Side-chain substitutions in a minibinder against an FeS cluster biogenesis protein

The site on this FeS cluster biogenesis domain-containing protein from Ligilactobacillus saerimneri posed a mixed chemical problem. Aromatic and aliphatic side chains lay among charges of both signs and glycine-rich loops, so a binder had to cover nonpolar surface without stranding polar groups. All structures and binding outcomes described here were computed, not measured.

Target sequence: MAQITITPAALAILKQKELTDKTMLLITDDAGGKYSIDGGACSIGGKFSIIIVDELEPQYDIKLEGPEGINFYTSNYDMTFLGDGLKLDAKYGALRLSNSNKLLDTFLGIADAKDILAYLDDKSNTEVGNC

Starting binder sequence: SPTEKIELFIFKRKALRFAIKVAEKHGVNEKTGSEIIQGIRDIDNFADLYDYLEDQFFNKHEAFFEDDEDFDDEDSDEAAVFKALMRLMRKKLQ

The two are predicted to dock like this:
């Protein structure tokens, strides 16, 4: 059973951003899934993201057990990068993620799935030569 | 456009990671660090992001760039990533 520890400081940020009633993915940027933005120089150096979704795709079937009202999900693929002993903390008003072995990300970005999907669709149309 | 929105998100995230690392390395207090991070968050275009980072980090803190090849090491060297980020933003503004 996968778990995530969320510190009071991180929880306060999640509440301030009104995320306690949202379904969220915790994923690596280069997972190759539906919300992957990996694929160019612009994605170099990206690590992990929180993605707000309206619906869960079947591959995101792992719930990260944490505090009541916080709903993080991920995939088997992403778990290979996340590892064990996940902790969500905060510093300088920014969310940071670690596991029992190391600090994974010092600034965990939050994006809406609709924005990512629109980005991917727009990039595909432009590259297909829609002019 | 959706492309520009997500590209800005990606660049700002890299800039924010760099800013956080620099602030921690130099022992910046929570209030000052939070103000710097919020300043980056509030920026909504590449030109302003480039100008802010150049002013705050490159022009006023050039010694940080020169000495910032040190390593924290499970990640790519943040200084090198930041310099590459600044080059990419400059190219995009041309």
């Amino acid at each position: 059973m996968a778990q995530i520890t969320i510190t009071p400081a991180a929880l306060a940020i999640l509440k301030q951003k009104e995320l306690t009633d949202k379904t969220m993915l915790l994923i690596t940027d280069d997972a190759g899934g539906k919300y992957s933005i990996d694929g160019g120089a612009c994605s170099i150096g990206g690590k992990f993201s929180i993605i707000i979704v309206d619906e869960l795709e079947p591959q995101y079937d792992i719930k990260l057990e944490g505090p009541e009202g916080i709903n993080f999900y991920t995939s088997n693929y992403d778990m290979t990068f996340l590892g064990d002993g996940l902790k969500l903390d905060a510093k300088y008003g920014a969310l940071r993620l670690s596991n029992s072995n190391k600090l994974l990300d010092t600034f965990l970005g939050i994006a809406d799935a609709k924005d990512i999907l629109a980005y991917l669709d727009d990039k595909s149309n432009t590259e297909v030569g829609n002019c | 456009s959706p492309t520009e929105k997500i590209e800005l998100f990606i660049f700002k995230r890299k800039a924010l990671r760099f800013a956080i690392k620099v602030a921690e390395k130099h022992g910046v207090n929570e209030k000052t660090g939070s103000e710097i991070i919020q300043g980056i968050r509030d920026i909504d275009n590449f030109a302003d992001l480039y100008d802010y980072l150049e002013d705050q980090f490159f022009n006023k803190h050039e010694a940080f760039f020169e000495d910032d090849e040190d390593f924290d090491d499970e990640d790519s060297d943040e200084a090198a990533v930041f310099k590459a980020l600044m080059r990419l933003m400059r190219k995009k503004l041309q």

The 94-residue helical binder laid its first helix across the site, from target Tyr119 past Phe107 to Tyr92, which its second helix also touched. Each design was made from and compared with the baseline, the best design up to that point. All substitutions were in the binder.

1. Arg17→Lys replaced a first-helix residue that formed a salt bridge with target Asp105 and both packed against target Phe107 and hydrogen-bonded to its backbone. Predicted binding was essentially unchanged, and the baseline stood. Lysine kept only the salt bridge, suggesting that the Phe107 contacts were dispensable at this position.

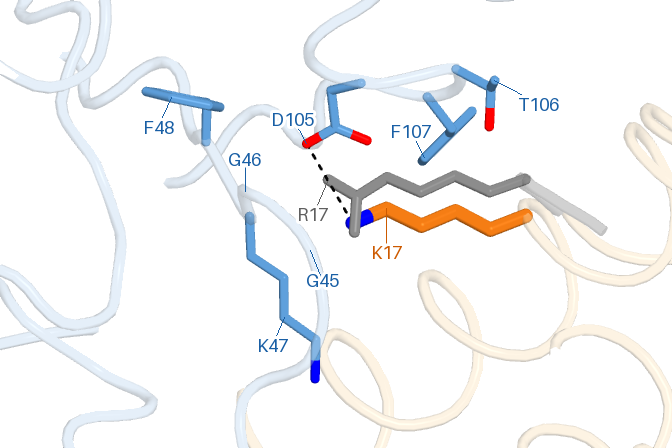
Arg17→Lys near target Asp105 and Phe107, with the old side chain in gray, the new one in orange and target residues in blue. Only one of the repeated predictions is pictured each time, with dashes for its possible hydrogen bonds; the text goes by what most predictions agree on, which may be fewer bonds.

2. Phe9→Trp enlarged a first-helix ring that rested on target Gly109, Ile110 and Ala111. The substitution was predicted to improve binding and entered the baseline. Tryptophan retained those contacts, reached target Ile37 and Ile116, and hydrogen-bonded to the Ile110 backbone. The indole probably suited this patch because it combines a broad nonpolar face with an NH donor that phenylalanine lacks.

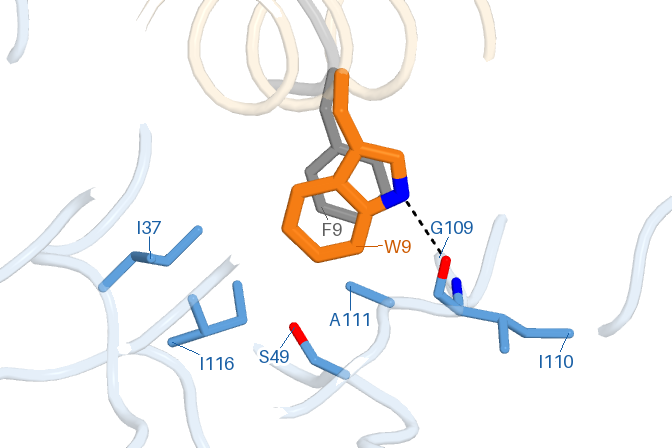
Phe9→Trp with target Ile37, Gly109, Ile110, Ala111 and Ile116.

3. Thr3→Ile/Arg17→Lys combined the lysine with a change near the start of the first helix, where threonine touched target Tyr119 and hydrogen-bonded to target Asp122. The pair made no appreciable difference to predicted binding and was set aside. Ile3 packed against both residues without the hydrogen bond, while binder Lys17 bridged to target Asp105 and bonded to the target Gly46 backbone. These exchanges appeared roughly even.

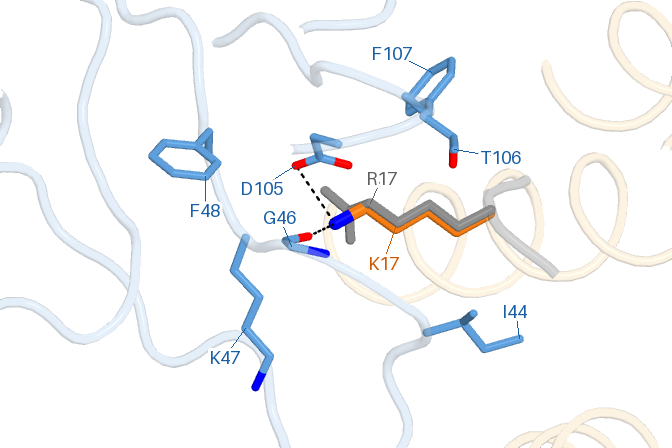
Arg17→Lys with target Gly46, Asp105 and Phe107.

4. Arg17→His put a shorter, mostly neutral side chain in place of the arginine that engaged target Asp105 and Phe107. Binding was predicted to hold steady, so arginine stayed. Histidine hydrogen-bonded to Asp105 and the backbones of target Gly46 and Phe107, and packed against both of the latter and Gly45. A hydrogen-bonding partner for Asp105 apparently sufficed without a full charge.

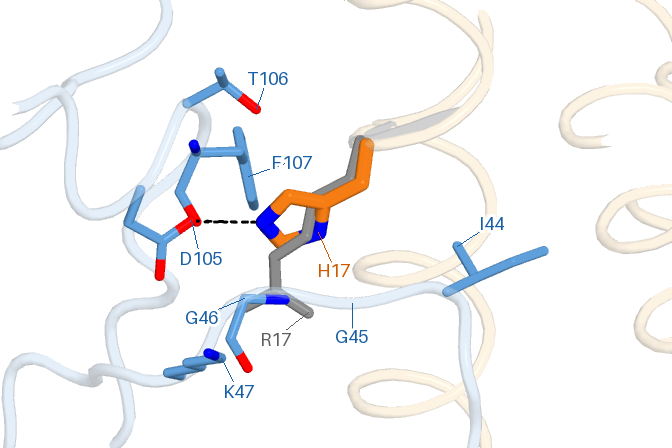
Arg17→His with target Gly45, Gly46, Asp105 and Phe107.

5. Glu24→Asp/Ile37→Leu shortened a first-helix acid that formed salt bridges with target Lys91 and Arg96, and reshaped a second-helix residue that only grazed target Tyr92. Predicted binding remained level, and neither was adopted. Aspartate preserved both bridges and hydrogen-bonded to Tyr92, on which leucine now packed. Retaining the negative charge probably mattered more than side-chain length.

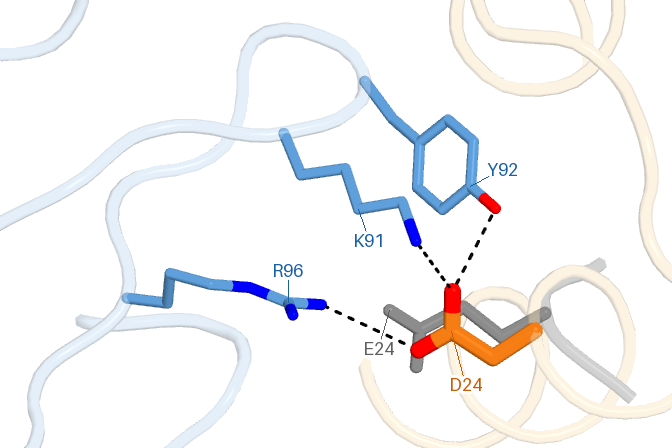
Glu24→Asp with target Lys91, Tyr92 and Arg96.

6. Glu24→Ile/Glu30→Leu made two acids nonpolar: the partner of target Lys91 and Arg96, and a second-helix residue that packed on target Tyr92 and hydrogen-bonded to its backbone. This design was predicted to impair binding severely and was discarded. Both salt bridges and the hydrogen bond vanished, Ile24 only brushed Tyr92, and the binder shifted on the target, although Leu30 still packed on the tyrosine. Lost polar pairing was the likely cause, but the two substitutions could not be separated.

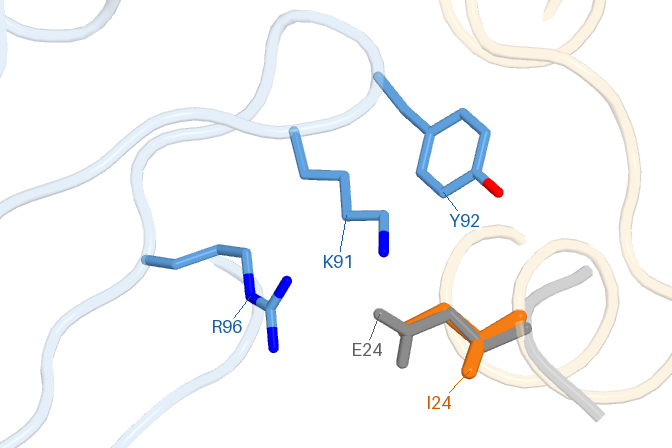
Glu24→Ile with target Lys91, Tyr92 and Arg96.

7. Lys14→Glu/Arg17→Lys reversed the charge of a first-helix residue lying against target Ile44 and again replaced the arginine facing target Asp105 and Phe107. The prediction showed no real change in binding, and the baseline was kept. Glu14 made little contact with Ile44, and binder Lys17 held only the Asp105 bridge. The positive charge at position 14 therefore seemed to contribute little.

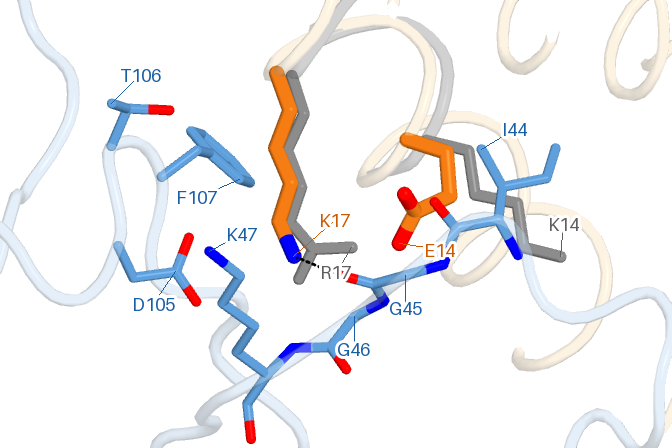
Lys14→Glu/Arg17→Lys with target Ile44, Asp105 and Phe107.

8. Ile37→Met/Arg41→Lys altered the second helix. The isoleucine grazed target Tyr92, while the arginine bonded to the target Gly93 backbone, packed on target Phe107 and sat near the like charge of target Lys17. Predicted binding was comparable, and the pair was not retained. Methionine packed on Tyr92, and the new lysine kept only the Gly93 bond. Small gains and losses may have cancelled.

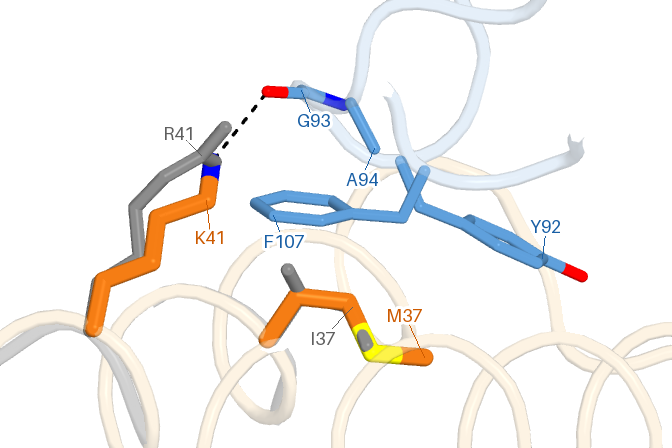
Ile37→Met/Arg41→Lys with target Tyr92, Gly93 and Phe107.

9. Thr3→Ile, now alone, removed the hydroxyl from the residue contacting target Tyr119 and Asp122. It was predicted neither to improve nor to impair binding, and threonine remained. Isoleucine again packed on both residues, so the Asp122 hydrogen bond appeared replaceable, perhaps because water competes readily at the edge of an interface.

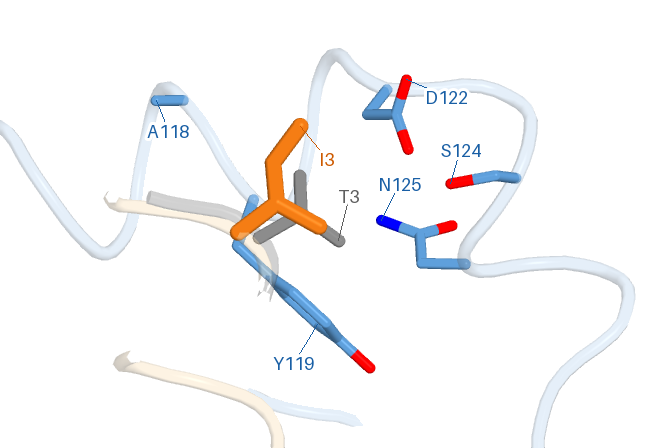
Thr3→Ile with target Tyr119 and Asp122.

10. Arg13→Leu replaced a first-helix residue that formed a salt bridge with target Asp29, hydrogen-bonded to target Ser49 and the Phe48 backbone, and packed on target Phe107 and Gly109. Leucine was predicted to impair binding and was rejected. Of those contacts, only the Phe107 packing survived. A short hydrocarbon presumably left the polar groups here without a partner.

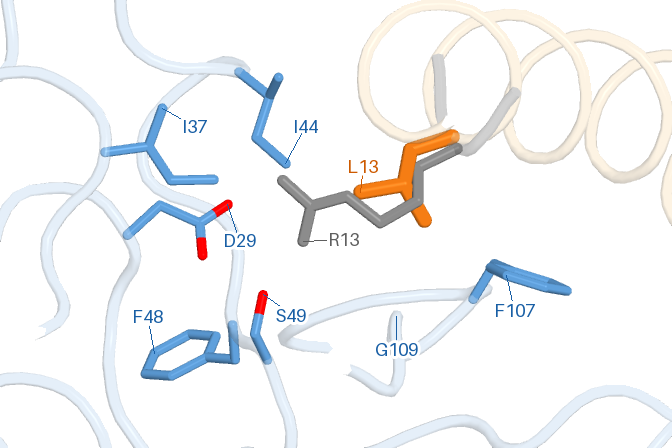
Arg13→Leu with target Asp29, Phe48, Ser49, Phe107 and Gly109.

11. Glu7→Asp shortened a first-helix acid that leaned on target Tyr119. With predicted binding about the same, the baseline stood. Aspartate traded the packing for a hydrogen bond to the tyrosine, apparently an interaction of similar value.

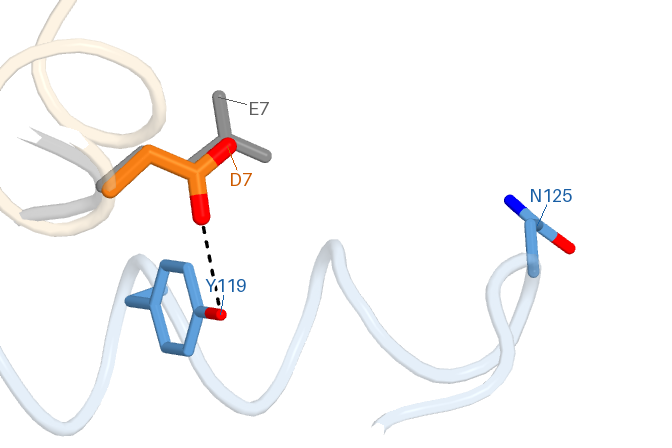
Glu7→Asp with target Tyr119 and Asn125.

12. Arg13→His placed a polar ring where arginine linked target Asp29, Phe48 and Ser49 and packed on Phe107 and Gly109. The substitution was predicted to impair binding and was dropped. Like leucine, histidine kept only the Phe107 contact. Polarity alone seemed insufficient: this position probably needed arginine's reach, charge and multiple donors, whereas position 17 had accepted histidine.

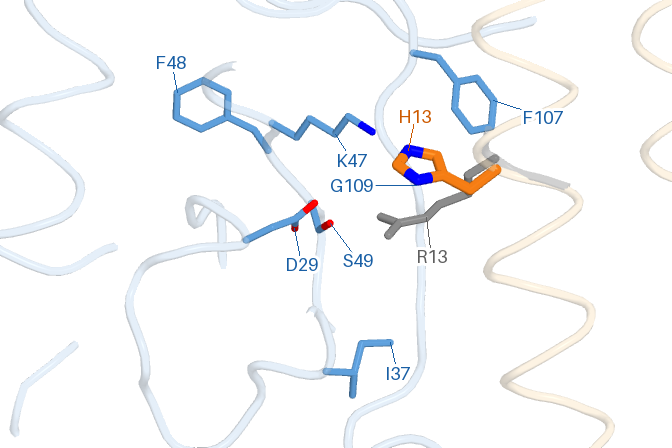
Arg13→His with target Asp29, Phe48, Ser49 and Phe107.

13. Leu16→Asn/Ile20→Ala reduced the nonpolar surface of the first helix, where both residues packed on target Phe107 and the isoleucine also covered target Tyr92 and Thr106. Predicted binding was largely unaffected, and the pair was not carried forward. Asparagine still packed on Phe107, while alanine made only glancing contacts. New interactions, including binder Arg17 with target Asp29 and the Thr106 backbone, may have offset the lost packing.

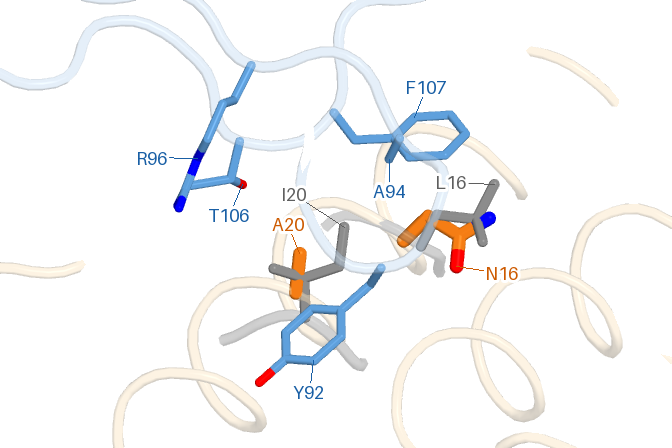
Leu16→Asn/Ile20→Ala with target Tyr92, Thr106 and Phe107.

14. Arg17→Lys/Val81→Ile changed the partner of target Asp105 and Phe107 together with a fourth-helix residue that packed on target Ile44. No clear shift in binding was predicted, and the baseline was retained. Lysine kept the Asp105 bridge and Phe107 packing and bonded to the target Gly45 backbone, while Ile81 scarcely met Ile44. The Asp105 interaction, common to every position 17 variant, may explain that position's tolerance.

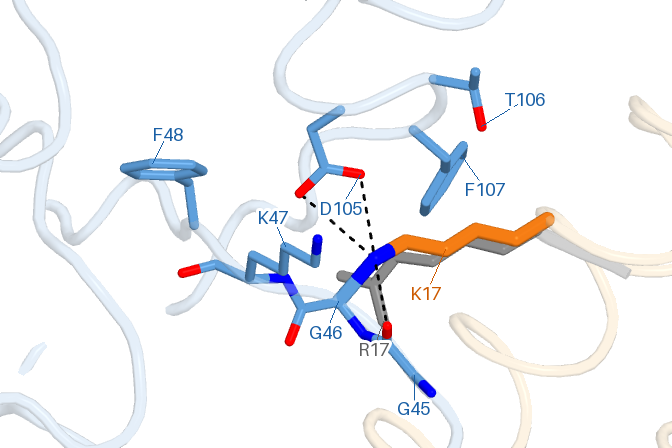
Arg17→Lys with target Gly45, Asp105 and Phe107.

15. Lys5→His/Lys14→Asn replaced two first-helix lysines, one packed against and salt-bridged to target Asp115 and the other resting on target Ile44. Together they were predicted to improve binding, and both joined Trp9 in the baseline. His5 retained little contact with Asp115. Asn14 hydrogen-bonded to the backbones of target Gly39 and Cys131 and packed on target Cys42 and Cys131, and binder Phe11 also reached Cys131. An amide can both donate and accept hydrogen bonds, which plausibly suited these loop backbones, but neither substitution was tested alone.

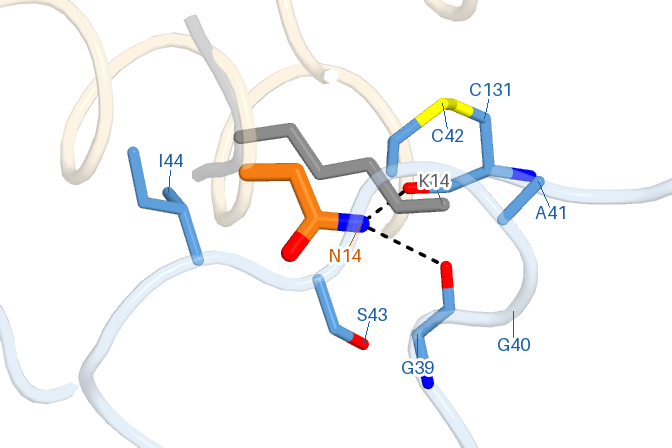
Lys14→Asn with target Gly39, Cys42, Ile44 and Cys131.

16. Trp9→Tyr/Arg13→Glu changed the ring lying on target Gly109, Ile110 and Ala111 and reversed the charge facing target Asp29 and Ser49. The pair was predicted to impair binding sharply and was rejected. Tyrosine made only marginal contact and lost the Ile110 backbone bond. Glutamate bridged to target Lys47 and still packed on Phe107, but gave up arginine's polar contacts. Both losses were consistent with designs 2, 10 and 12, although their shares were unknown.

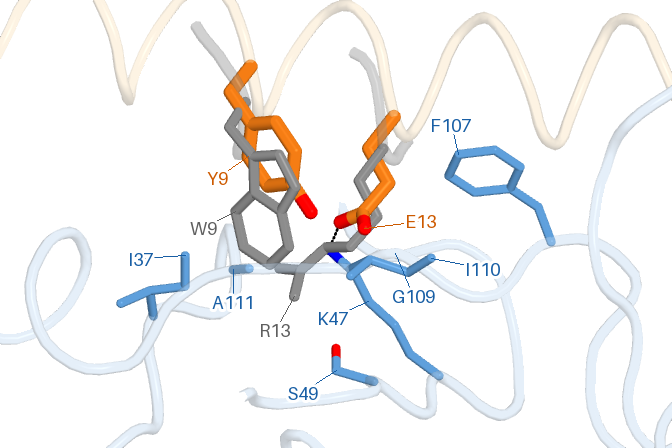
Trp9→Tyr/Arg13→Glu with target Lys47, Ser49, Phe107, Gly109, Ile110 and Ala111.

17. Ile37→Leu, on its own, altered the second-helix residue at the margin of target Tyr92. Binding was predicted to stay much as it was, and isoleucine was kept. Leucine packed on the tyrosine, as in design 5 and like methionine in design 8, so extra contact there seemed to add little.

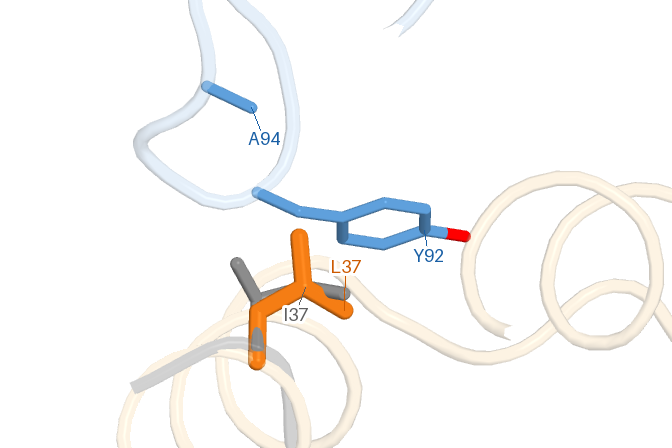
Ile37→Leu with target Tyr92 and Ala94.

18. Ser34→Thr/Asp67→Ser changed a second-helix residue packed on target Tyr92 and a third-helix residue with no consistent target contact. The effect on predicted binding was negligible, and neither was adopted. Threonine maintained the packing and Ser67 made no lasting contact, which probably explained the similarity. Binder Asn14 lost its bond to target Gly39 without evident cost.

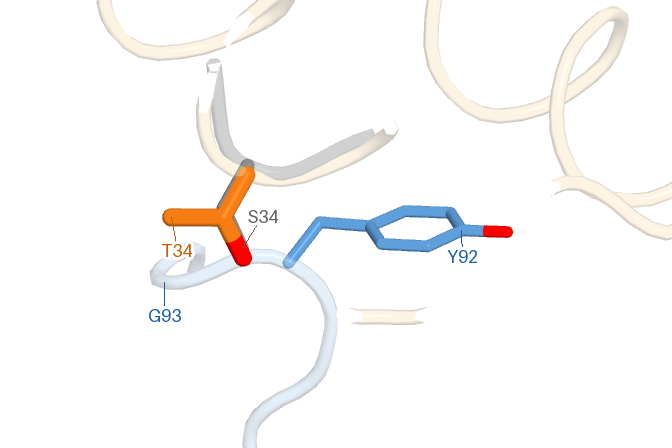
Ser34→Thr with target Tyr92 and Gly93.

19. Asp77→Arg reversed the charge of a fourth-helix residue that only brushed target Ile44. It was predicted to impair binding, and aspartate was retained. Arginine made no stable target contact, while binder Phe11 and Asn14 lost their packing on target Cys131 and Cys42, respectively. The effect may have been indirect; the contacts at position 77 did not explain it.

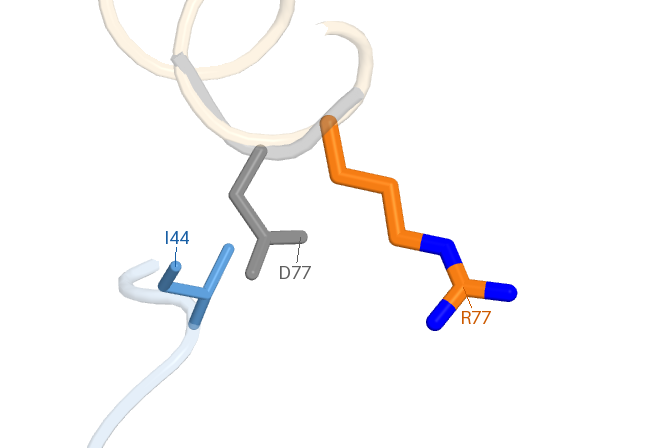
Asp77→Arg with target Ile44.

Design 15 was the best overall, carrying Lys5→His/Phe9→Trp/Lys14→Asn. Its interface was modelled with confidence, and it was predicted to improve binding greatly over the starting design.

Final binder sequence: SPTEHIELWIFKRNALRFAIKVAEKHGVNEKTGSEIIQGIRDIDNFADLYDYLEDQFFNKHEAFFEDDEDFDDEDSDEAAVFKALMRLMRKKLQ

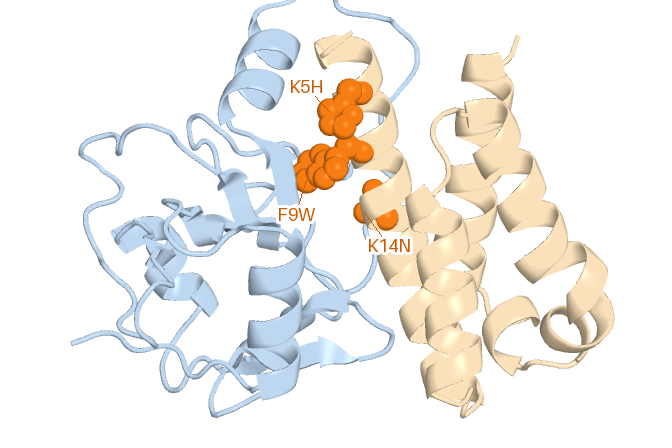
The final complex, with the target in pale blue, the binder in pale orange and side chains that differ from the start as orange spheres.

The predictions favored an interface carried by the first helix. Binder position 9 did best with tryptophan, whose large ring covered target Gly109 through Ala111 and bonded to the Ile110 backbone. Position 13 favored arginine, long and positive enough to engage target Asp29 and Ser49. Asparagine at 14, in combination with histidine at 5, was favored beside target Cys42 and Cys131, where the fourth helix also packed. Position 17 accepted arginine, lysine or histidine, each a partner for target Asp105. Near target Lys91, Tyr92 and Arg96, the predictions favored keeping an acid of either length at binder position 24, together with binder Glu30.

The changes to avoid, by the same predictions, were shorter or acidic side chains at position 13 (the acid tested only alongside tyrosine at 9), nonpolar residues at 24 and 30 together, and arginine at 77. The substitutions tried at binder positions 3, 7, 16, 20, 34, 37, 41, 67 and 81, many of them in pairs, were tolerated but offered no predicted gain in binding.